# Nanobody substitutions against a Bacteroidota plasmid stabilization protein

Target, a plasmid stabilization protein from Bacteroidota: MEKIIIYLPEVRIYFNDLMDVLFKQEYFGFMDSAEEYVLKIKSFIEENIATFPAKNTPVELQQYGEKYLTYKANEHTSWYIFFSQIEQNYFIKFITNNHTSLAAKLNIDY

Starting nanobody, numbered sequentially along the chain: QVQLVESGGGLVQAGDSLRLSCAASGRASDNSAIGWFRQALGKEREFVAVITNIFDWTYYTDSVKGRFTISRDNAKNTVYLQMNSLKPEDTAVYYCARTERLRLRGPELPSGYDYWGQGTQVTVSS

The two are predicted to dock like this:
């Protein structure tokens, strides 16, 4: 049975806001586009969420889902993708990166 | 094979609204995007708006922001351009175009698009 990945509205809005920021700031001097950057995050989720050992979400952040994935985009930026799972359905509920104050609550060694 | 067919053009008065449709065939990749361009008589084709397949991200040229809205209906495989508060300077042939990969400098450049429709005329009288 194939997995089903559902991006909740807040996450879809987040990705759109991210593309706006990246596009307007010309962040991708050597990269193709903001769309390509977001696609890499999306592809990571879809390729790894069923097989990669996700970490347990700390109690302070449980409202965002029971587990999270870490995607290291480059030397300076890691993305944290929070989700809940019911059978083969994965609900992507929240995303943030290591530059936010919320990421400090993950109690991880940077 | 990708084919794009525009419809919905016509003659309207300043201040009116009009909705253009771009019916697309063929499978779209996650990297694909559909844009609208327009070409007024004697001018070069200029960018109007784009919508991506990934998360429906949109981008507009400044002169249409707040007046035009691009959207997609995946069930009908159709992209729409809702044009409100039309002005005589919006008069042009409108083309939809599709790229398999949107680039940093690509949304505004016609050369970044791989497939083009035949165009639909929009004429806005004063």
């Amino acid at each position: 049975m194939e997995k089903i990945i559902i991006y909740l509205p807040e996450v879809r809005i987040y990705f759109n806001d991210l593309m706006d920021v990246l596009f307007k700031q010309e962040y991708f001097g050597f990269m193709d586009s903001a769309e390509e950057y977001v696609l890499k995050i999306k592809s990571f989720i879809e390729e790894n969420i069923a097989t990669f050992p996700a970490k347990n979400t700390p109690v302070e952040l449980q409202q965002y889902g029971e587990k999270y994935l870490t995607y290291k985009a480059n030397e300076h930026t890691s993305w944290y993708i929070f989700f809940s799972q019911i059978e083969q359905n994965y609900f992507i509920k929240f995303i943030t990166n290591n530059h936010t104050s919320l990421a400090a609550k993950l109690n991880i060694d940077y | 094979q990708v084919q794009l067919v525009e419809s919905g053009g016509g003659l309207v008065q300043a201040g009116d609204s009009l909705r253009l449709s771009c019916a697309a065939s063929g499978r779209a990749s996650d990297n694909s995007a559909i844009g609208w361009f327009r070409q007024a008589l004697g001018k070069e084709r200029e960018f109007v708006a784009v919508i991506t397949n990934i998360f429906d991200w949109t981008y507009y040229t400044d002169s249409v922001k707040g007046r035009f809205t691009i959207s997609r209906d995946n069930a009908k495989n159709t992209v729409y351009l809702q044009m409100n508060s039309l002005k005589p300077e919006d008069t042009a042939v409108y083309y939809c175009a599709r790229t398999e990969r949107l680039r940093l400098r690509g949304p505004e450049l016609p050369s970044g698009y791989d497939y083009w429709g035949q165009g639909t005329q929009v004429t806005v009288s004063s």

All structures and binding effects described here are computed predictions, not measurements.

## Trial 1: F55H+Y59L+L102D+L104F

Problem: In the binder's CDR2, F55 nestles against target Y7, R12, F15, V38 and K42 and makes a backbone hydrogen bond to N16, while Y59 touches target F23. In CDR3, L102 makes a backbone hydrogen bond to target S33, and L104 lies against target F28, D32 and S33. What do these substitutions do?

Solution: They are predicted to weaken binding greatly, so the starting design remains the current lead. No reliable pose emerges. Lost hydrophobic packing or added negative charge could be responsible.

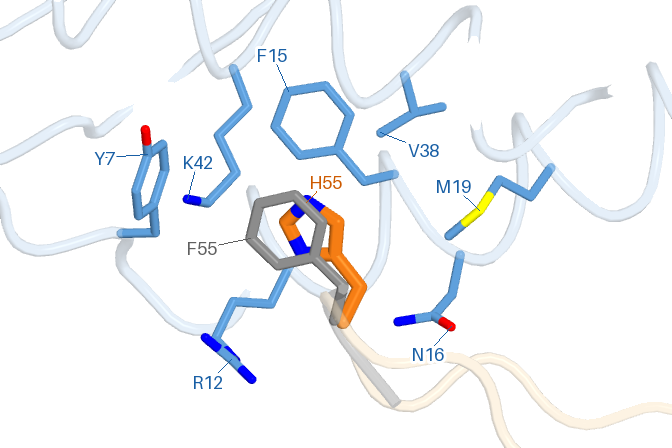
F55H overlaid on the earlier pose, with the old side chain gray, the new one orange, and target residues including Y7, F15 and V38 blue. Dashes in these pictures mark polar contacts in a single prediction; the description keeps to bonds found in a majority of the models.

## Trial 2: F55E+W57L+R101V+P107L

Problem: Binder F55 occupies the patch around target F15. Nearby, W57 covers target N16, M19 and F23 and hydrogen-bonds to N16 and D20. In CDR3, R101 forms salt bridges with target D32 and E36, and P107 meets target F23. How does this combination fare?

Solution: It is computed to be strongly unfavorable and yields no dependable complex. Placing glutamate in a hydrophobic patch while removing salt bridges is probably costly, though the individual effects cannot be separated.

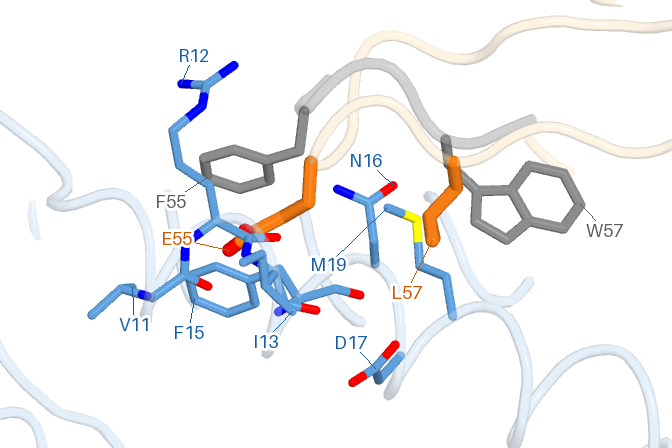
F55E+W57L overlaid on the earlier pose, near target R12, F15, N16 and M19.

## Trial 3: Y59D

Problem: Binder Y59 rests against F23 on a target helix. What happens with aspartate there?

Solution: This substitution alone is predicted to weaken binding sharply. The binder cannot be placed with confidence. A short, charged side chain is probably a poor substitute for a ring beside phenylalanine.

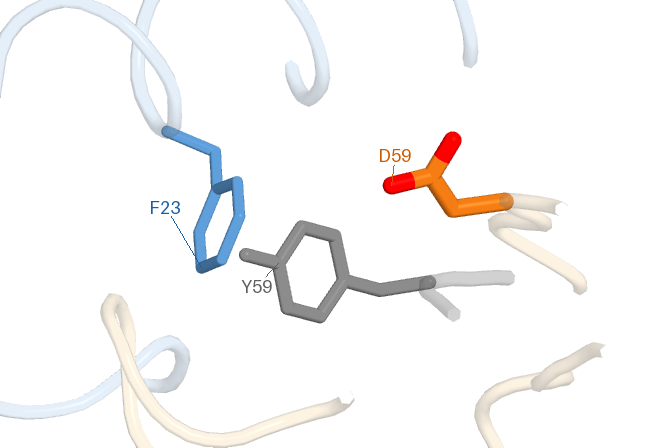
Y59D beside target F23.

## Trial 4: F55V+Y59G

Problem: Binder F55 sits against target Y7, F15 and V38, and binder Y59 against target F23. What is the effect of smaller residues?

Solution: The pair is computed to be highly unfavorable. With no trustworthy pose, the likely explanation is that valine and glycine leave empty the space the rings filled.

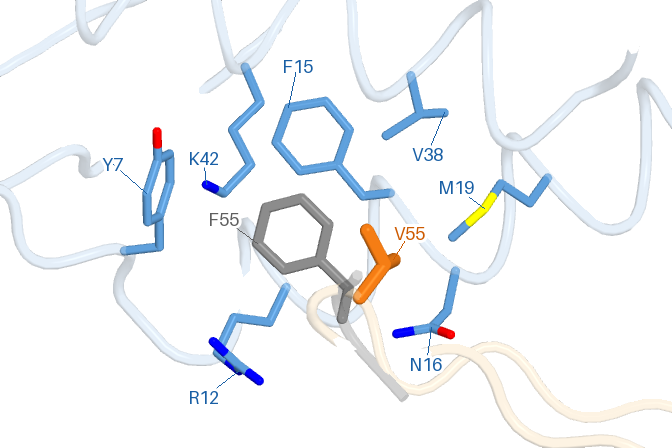
F55V overlaid on the earlier pose, among target Y7, F15, V38 and K42.

## Trial 5: L102Y

Problem: In CDR3, binder L102 makes a backbone hydrogen bond to target S33. Does changing its side chain matter?

Solution: Tyrosine is predicted to weaken binding severely. No convincing complex forms, which the backbone contact alone does not explain. The larger ring may crowd the interface or reshape the loop.

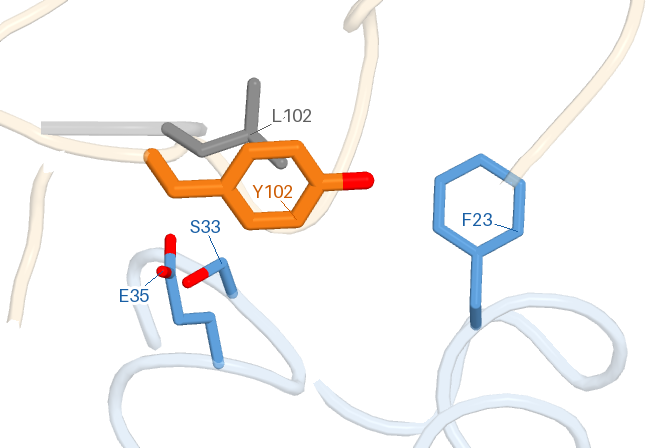
L102Y overlaid on the earlier pose, near target F23, S33 and E35.

## Trial 6: D30F+W57N

Problem: In CDR1, binder D30 touches target L39 and forms a salt bridge with K42, close to the like-charged E46. Binder W57 spans target N16, M19, D20 and F23. What follows from replacing both?

Solution: The result is computed to be very unfavorable, and the pose is uncertain. Losing the salt bridge and the broad indole surface may outweigh any relief from charge repulsion.

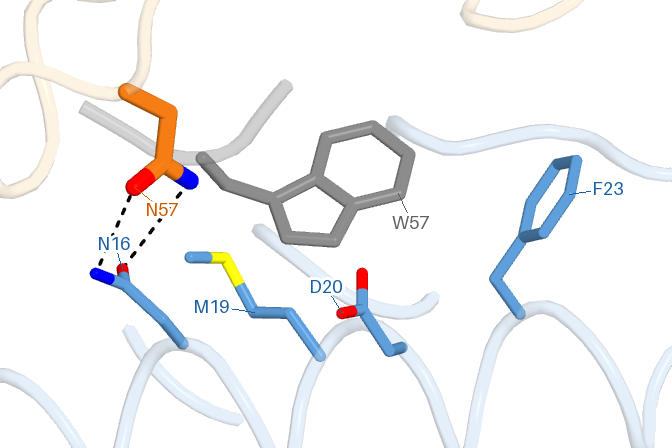
W57N with target N16, M19, D20 and F23.

## Trial 7: S32E

Problem: Binder S32, in CDR1, only grazes target E35. How does glutamate compare?

Solution: S32E is predicted to strengthen binding and enters the current lead. The new residue still just brushes target E35, while binder L104 gains packing with target F23 and loses it with S33. The contacts at position 32 do not explain the gain, which may be indirect.

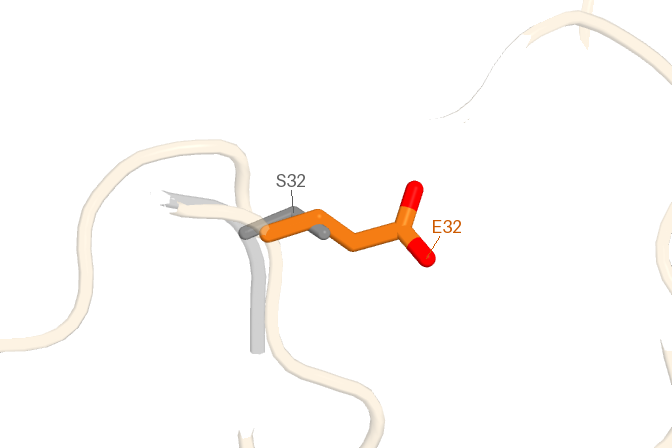
S32E, with no target residue near enough to be drawn.

## Trial 8: F55I+W57Y

Problem: Binder F55 fills the patch around target F15, and W57 lies over target N16, M19 and F23, hydrogen-bonding to D20. What if one stays hydrophobic and the other aromatic?

Solution: These substitutions are computed to be strongly unfavorable. No reliable pose is found, suggesting that exact shape matters at one or both positions.

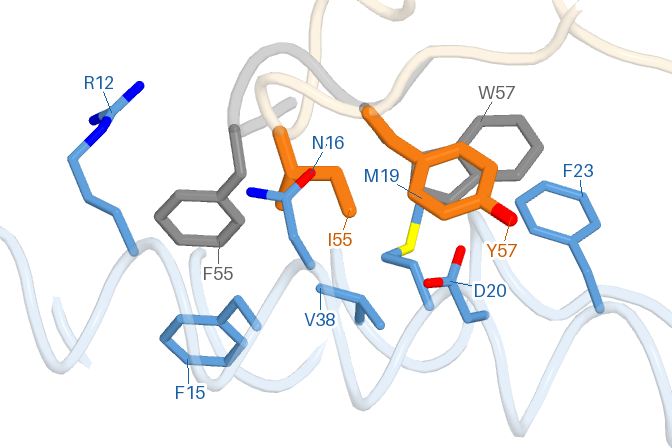
F55I+W57Y overlaid on the earlier pose, near target F15, M19, D20 and F23.

## Trial 9: F55Y

Problem: Binder F55 contacts target Y7, R12, F15, V38 and K42. What does adding a hydroxyl to its ring do?

Solution: Even this small addition is predicted to weaken binding greatly. The binder's placement becomes uncertain. The patch probably lacks either room or a hydrogen-bonding partner for the hydroxyl.

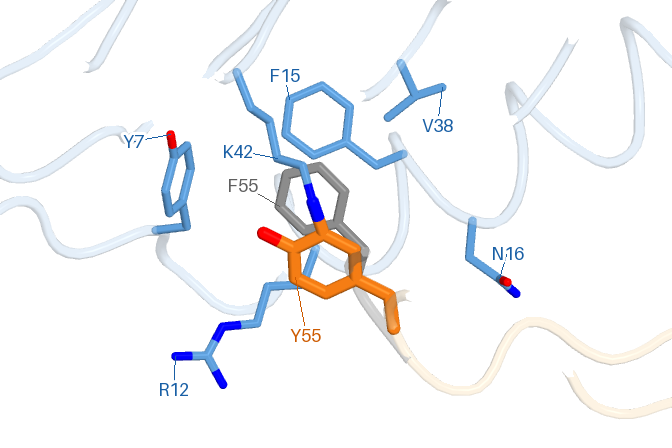
F55Y among target Y7, R12, F15, V38 and K42.

## Trial 10: T52R+F55M+L102A+R105T

Problem: In the binder's CDR2, T52 brushes target E35 and F55 sits against target F15 and its neighbors. In CDR3, L102 now makes a backbone hydrogen bond to target E35, and R105 hydrogen-bonds to the backbone of target E26. What is the combined effect?

Solution: The set is computed to be highly unfavorable, with no credible complex to inspect. Loss of the F55 ring is a plausible cause, but any of the other substitutions could contribute.

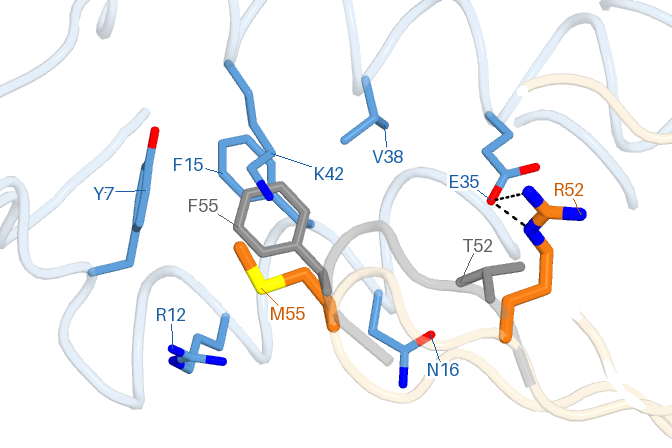
T52R+F55M with target Y7, F15, E35 and V38.

## Trial 11: N31T+L104S

Problem: Binder N31, in CDR1, lightly touches target E35 and L39, while L104, in CDR3, leans on target F23. How do small hydroxyl-bearing residues perform here?

Solution: Together they are computed to be favorable, and both join the current lead. Binder T31 keeps the same faint contacts, and S104 skims target F28, M31 and D32. These contacts offer no clear explanation, and neither substitution can be credited alone, but leucine at 104 appears dispensable.

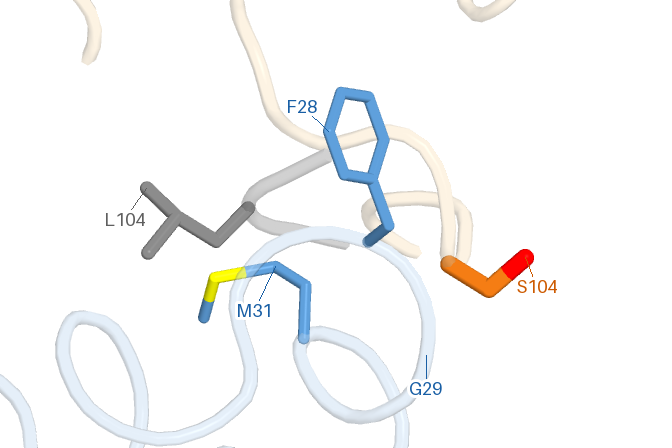
L104S near target F28, G29 and M31, with the old binder overlaid on the new pose.

## Trial 12: F55E+L102R

Problem: Binder F55 still lies against target Y7, F15 and V38, and L102 keeps its backbone hydrogen bond to target E35. What happens when both become charged?

Solution: The pair is predicted to weaken binding drastically and gives no dependable pose. Arginine might seem suited to an acidic neighborhood, but it could disturb the loop, and burying glutamate at 55 is probably expensive.

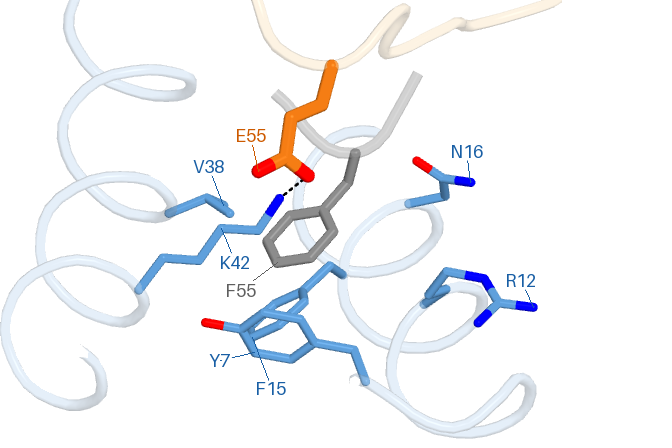
F55E among target Y7, R12, F15, V38 and K42.

## Trial 13: I54Y+F55L

Problem: Binder I54 packs against target V38, L39 and K42, next to the patch holding binder F55. What if the aromatic and aliphatic side chains trade places?

Solution: This arrangement is computed to be very unfavorable. The complex cannot be modelled confidently. Tyrosine may be too bulky against the helix, leucine may fit the patch poorly, or both.

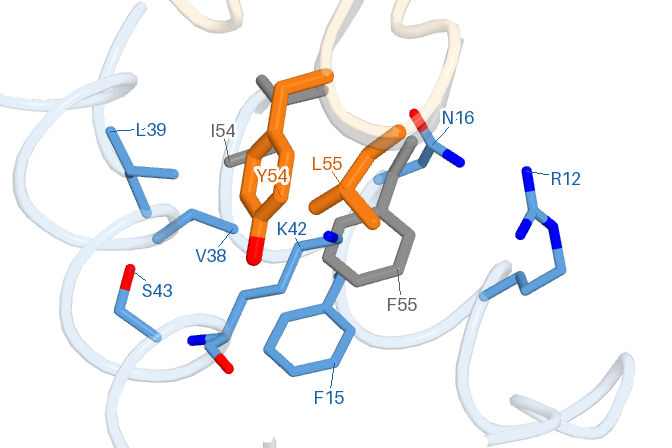
I54Y+F55L overlaid on the earlier pose, near target F15, V38, L39 and K42.

## Trial 14: G106Q

Problem: Binder G106, in CDR3, makes glancing contact with target M31. What does adding a polar side chain do?

Solution: It is computed to be roughly neutral and is not carried forward. Q106 finds no lasting partner. Binder I54 gains contact with target M19, and binder R101 with target E36, so extra contacts need not mean a better design.

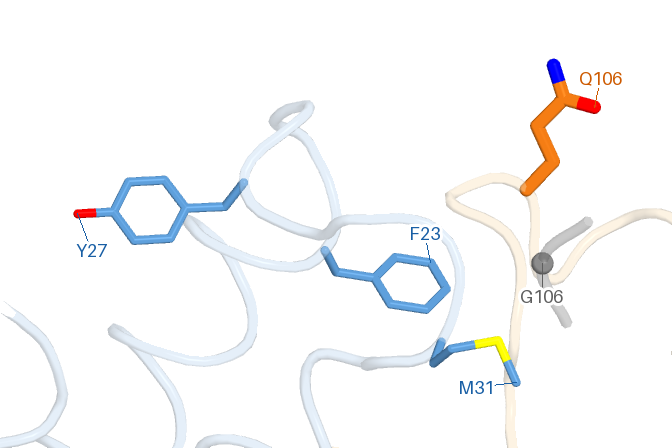
G106Q near target F23, Y27 and M31.

## Trial 15: P107L

Problem: Binder P107, in CDR3, now only brushes target F23. How does leucine fare?

Solution: P107L is predicted to strengthen binding greatly and becomes part of the current lead. L107 itself has no steady target contact. However, binder R103 gains a salt bridge with target E26 and a hydrogen bond to the backbone of target D32, and binder S104 gains a backbone hydrogen bond to target E26. Binder F55 loses its packing with target R12.

Removing proline's backbone constraint probably lets CDR3 settle differently. The same substitution appeared in trial 2, so an unfavorable combination can contain a substitution that helps in another setting.

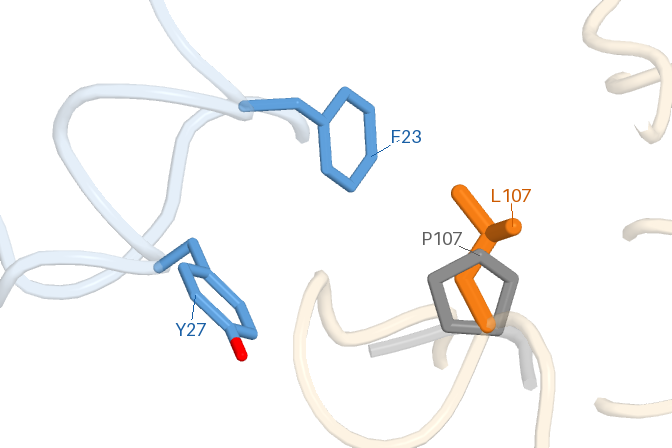
P107L near target F23 and Y27.

## Trial 16: Y59L

Problem: In the current lead, binder Y59 has no persistent target contact. What does leucine do at this CDR2 position?

Solution: It is computed to be unfavorable, so tyrosine stays. L59 reaches target F23 and binder R105 gains contact with target E26. However, binder L102 loses target F23, T31 loses target E35, and W57 loses its backbone hydrogen bond to target N16. Binder D30 also approaches the like-charged target E46. Together with Y59D, this suggests that tyrosine supports the arrangement of the binding loops.

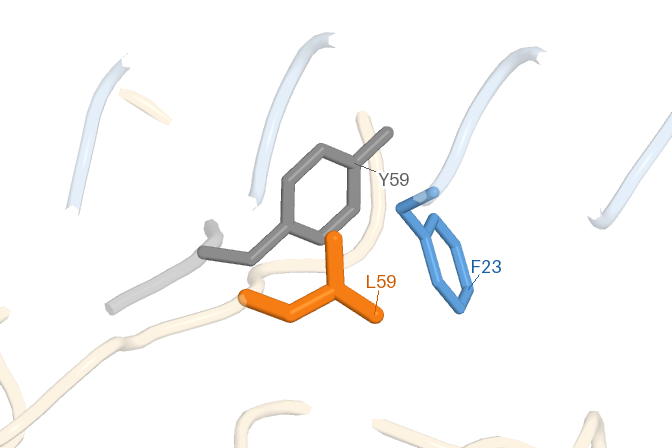
Y59L beside target F23.

## Trial 17: E32S+T52A+N53S+I54L

Problem: Binder E32 grazes target E35. In CDR2, T52 and N53 have no steady target partners, while I54 rests on target V38, L39 and K42. What results from changing them together?

Solution: The combination is predicted to strengthen binding and becomes the current lead. Binder S32, A52 and S53 make no lasting target contacts, whereas L54 keeps isoleucine's partners and adds target M19 and E35. That broader packing is a plausible cause, although no trial isolates it. The earlier S32E is reversed, so glutamate is not required in this setting.

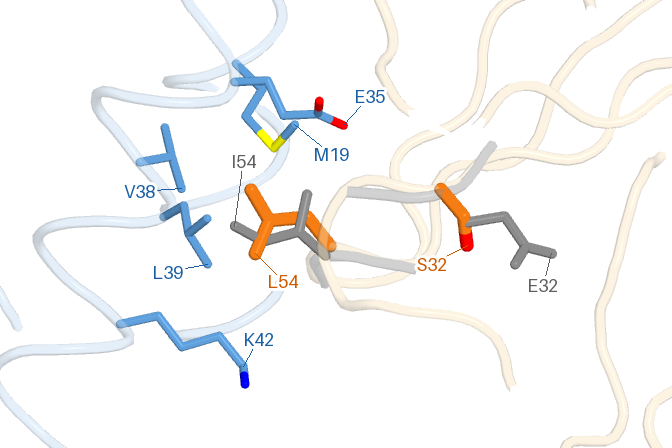
E32S+I54L with target M19, E35, V38, L39 and K42.

## The final design: N31T+T52A+N53S+I54L+L104S+P107L

The design from trial 17 is the best overall and is predicted to bind far more strongly than the start, with a confidently modelled interface.

Final sequence: QVQLVESGGGLVQAGDSLRLSCAASGRASDTSAIGWFRQALGKEREFVAVIASLFDWTYYTDSVKGRFTISRDNAKNTVYLQMNSLKPEDTAVYYCARTERLRSRGLELPSGYDYWGQGTQVTVSS

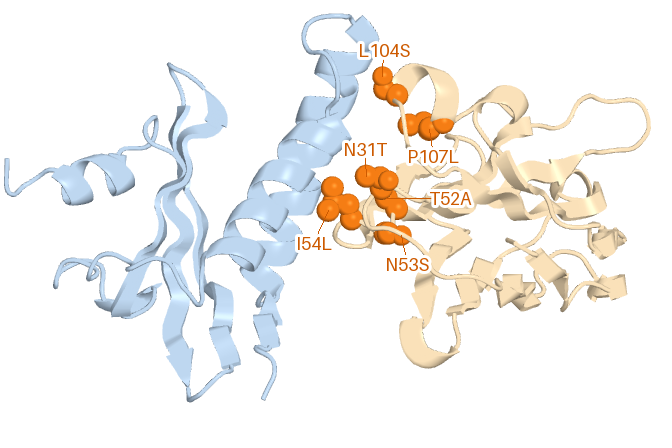
The whole final complex, with the target pale blue, the binder pale orange, and side chains that differ from the start as orange spheres.

## What this target wants from a binder

The predictions favor a hydrophobic CDR2 laid against the target's helices. Binder F55 fits the patch formed by target Y7, F15, V38 and K42. Every variant replacing it fares much worse, although only tyrosine is tested alone. Binder W57 combines packing against target M19 and F23 with a hydrogen bond to D20, and is replaced only within unfavorable combinations. An aliphatic residue at 54, leucine in the best design, covers target V38 and L39.

Around this core, the modelled interface is more polar. Binder D30 pairs with target K42, D56 with target R12, and R103 with target E26. The predictions favor leucine over proline at binder position 107, probably because it helps CDR3 bring R103 and the small, polar S104 against target E26. They also favor keeping binder Y59 and L102.

The predictions argue against polar, charged or smaller residues at binder position 55, aspartate or leucine at 59, and tyrosine at 102. They also caution against judging a position only by what it touches, since substitutions at 59 and 107 alter contacts elsewhere in the interface.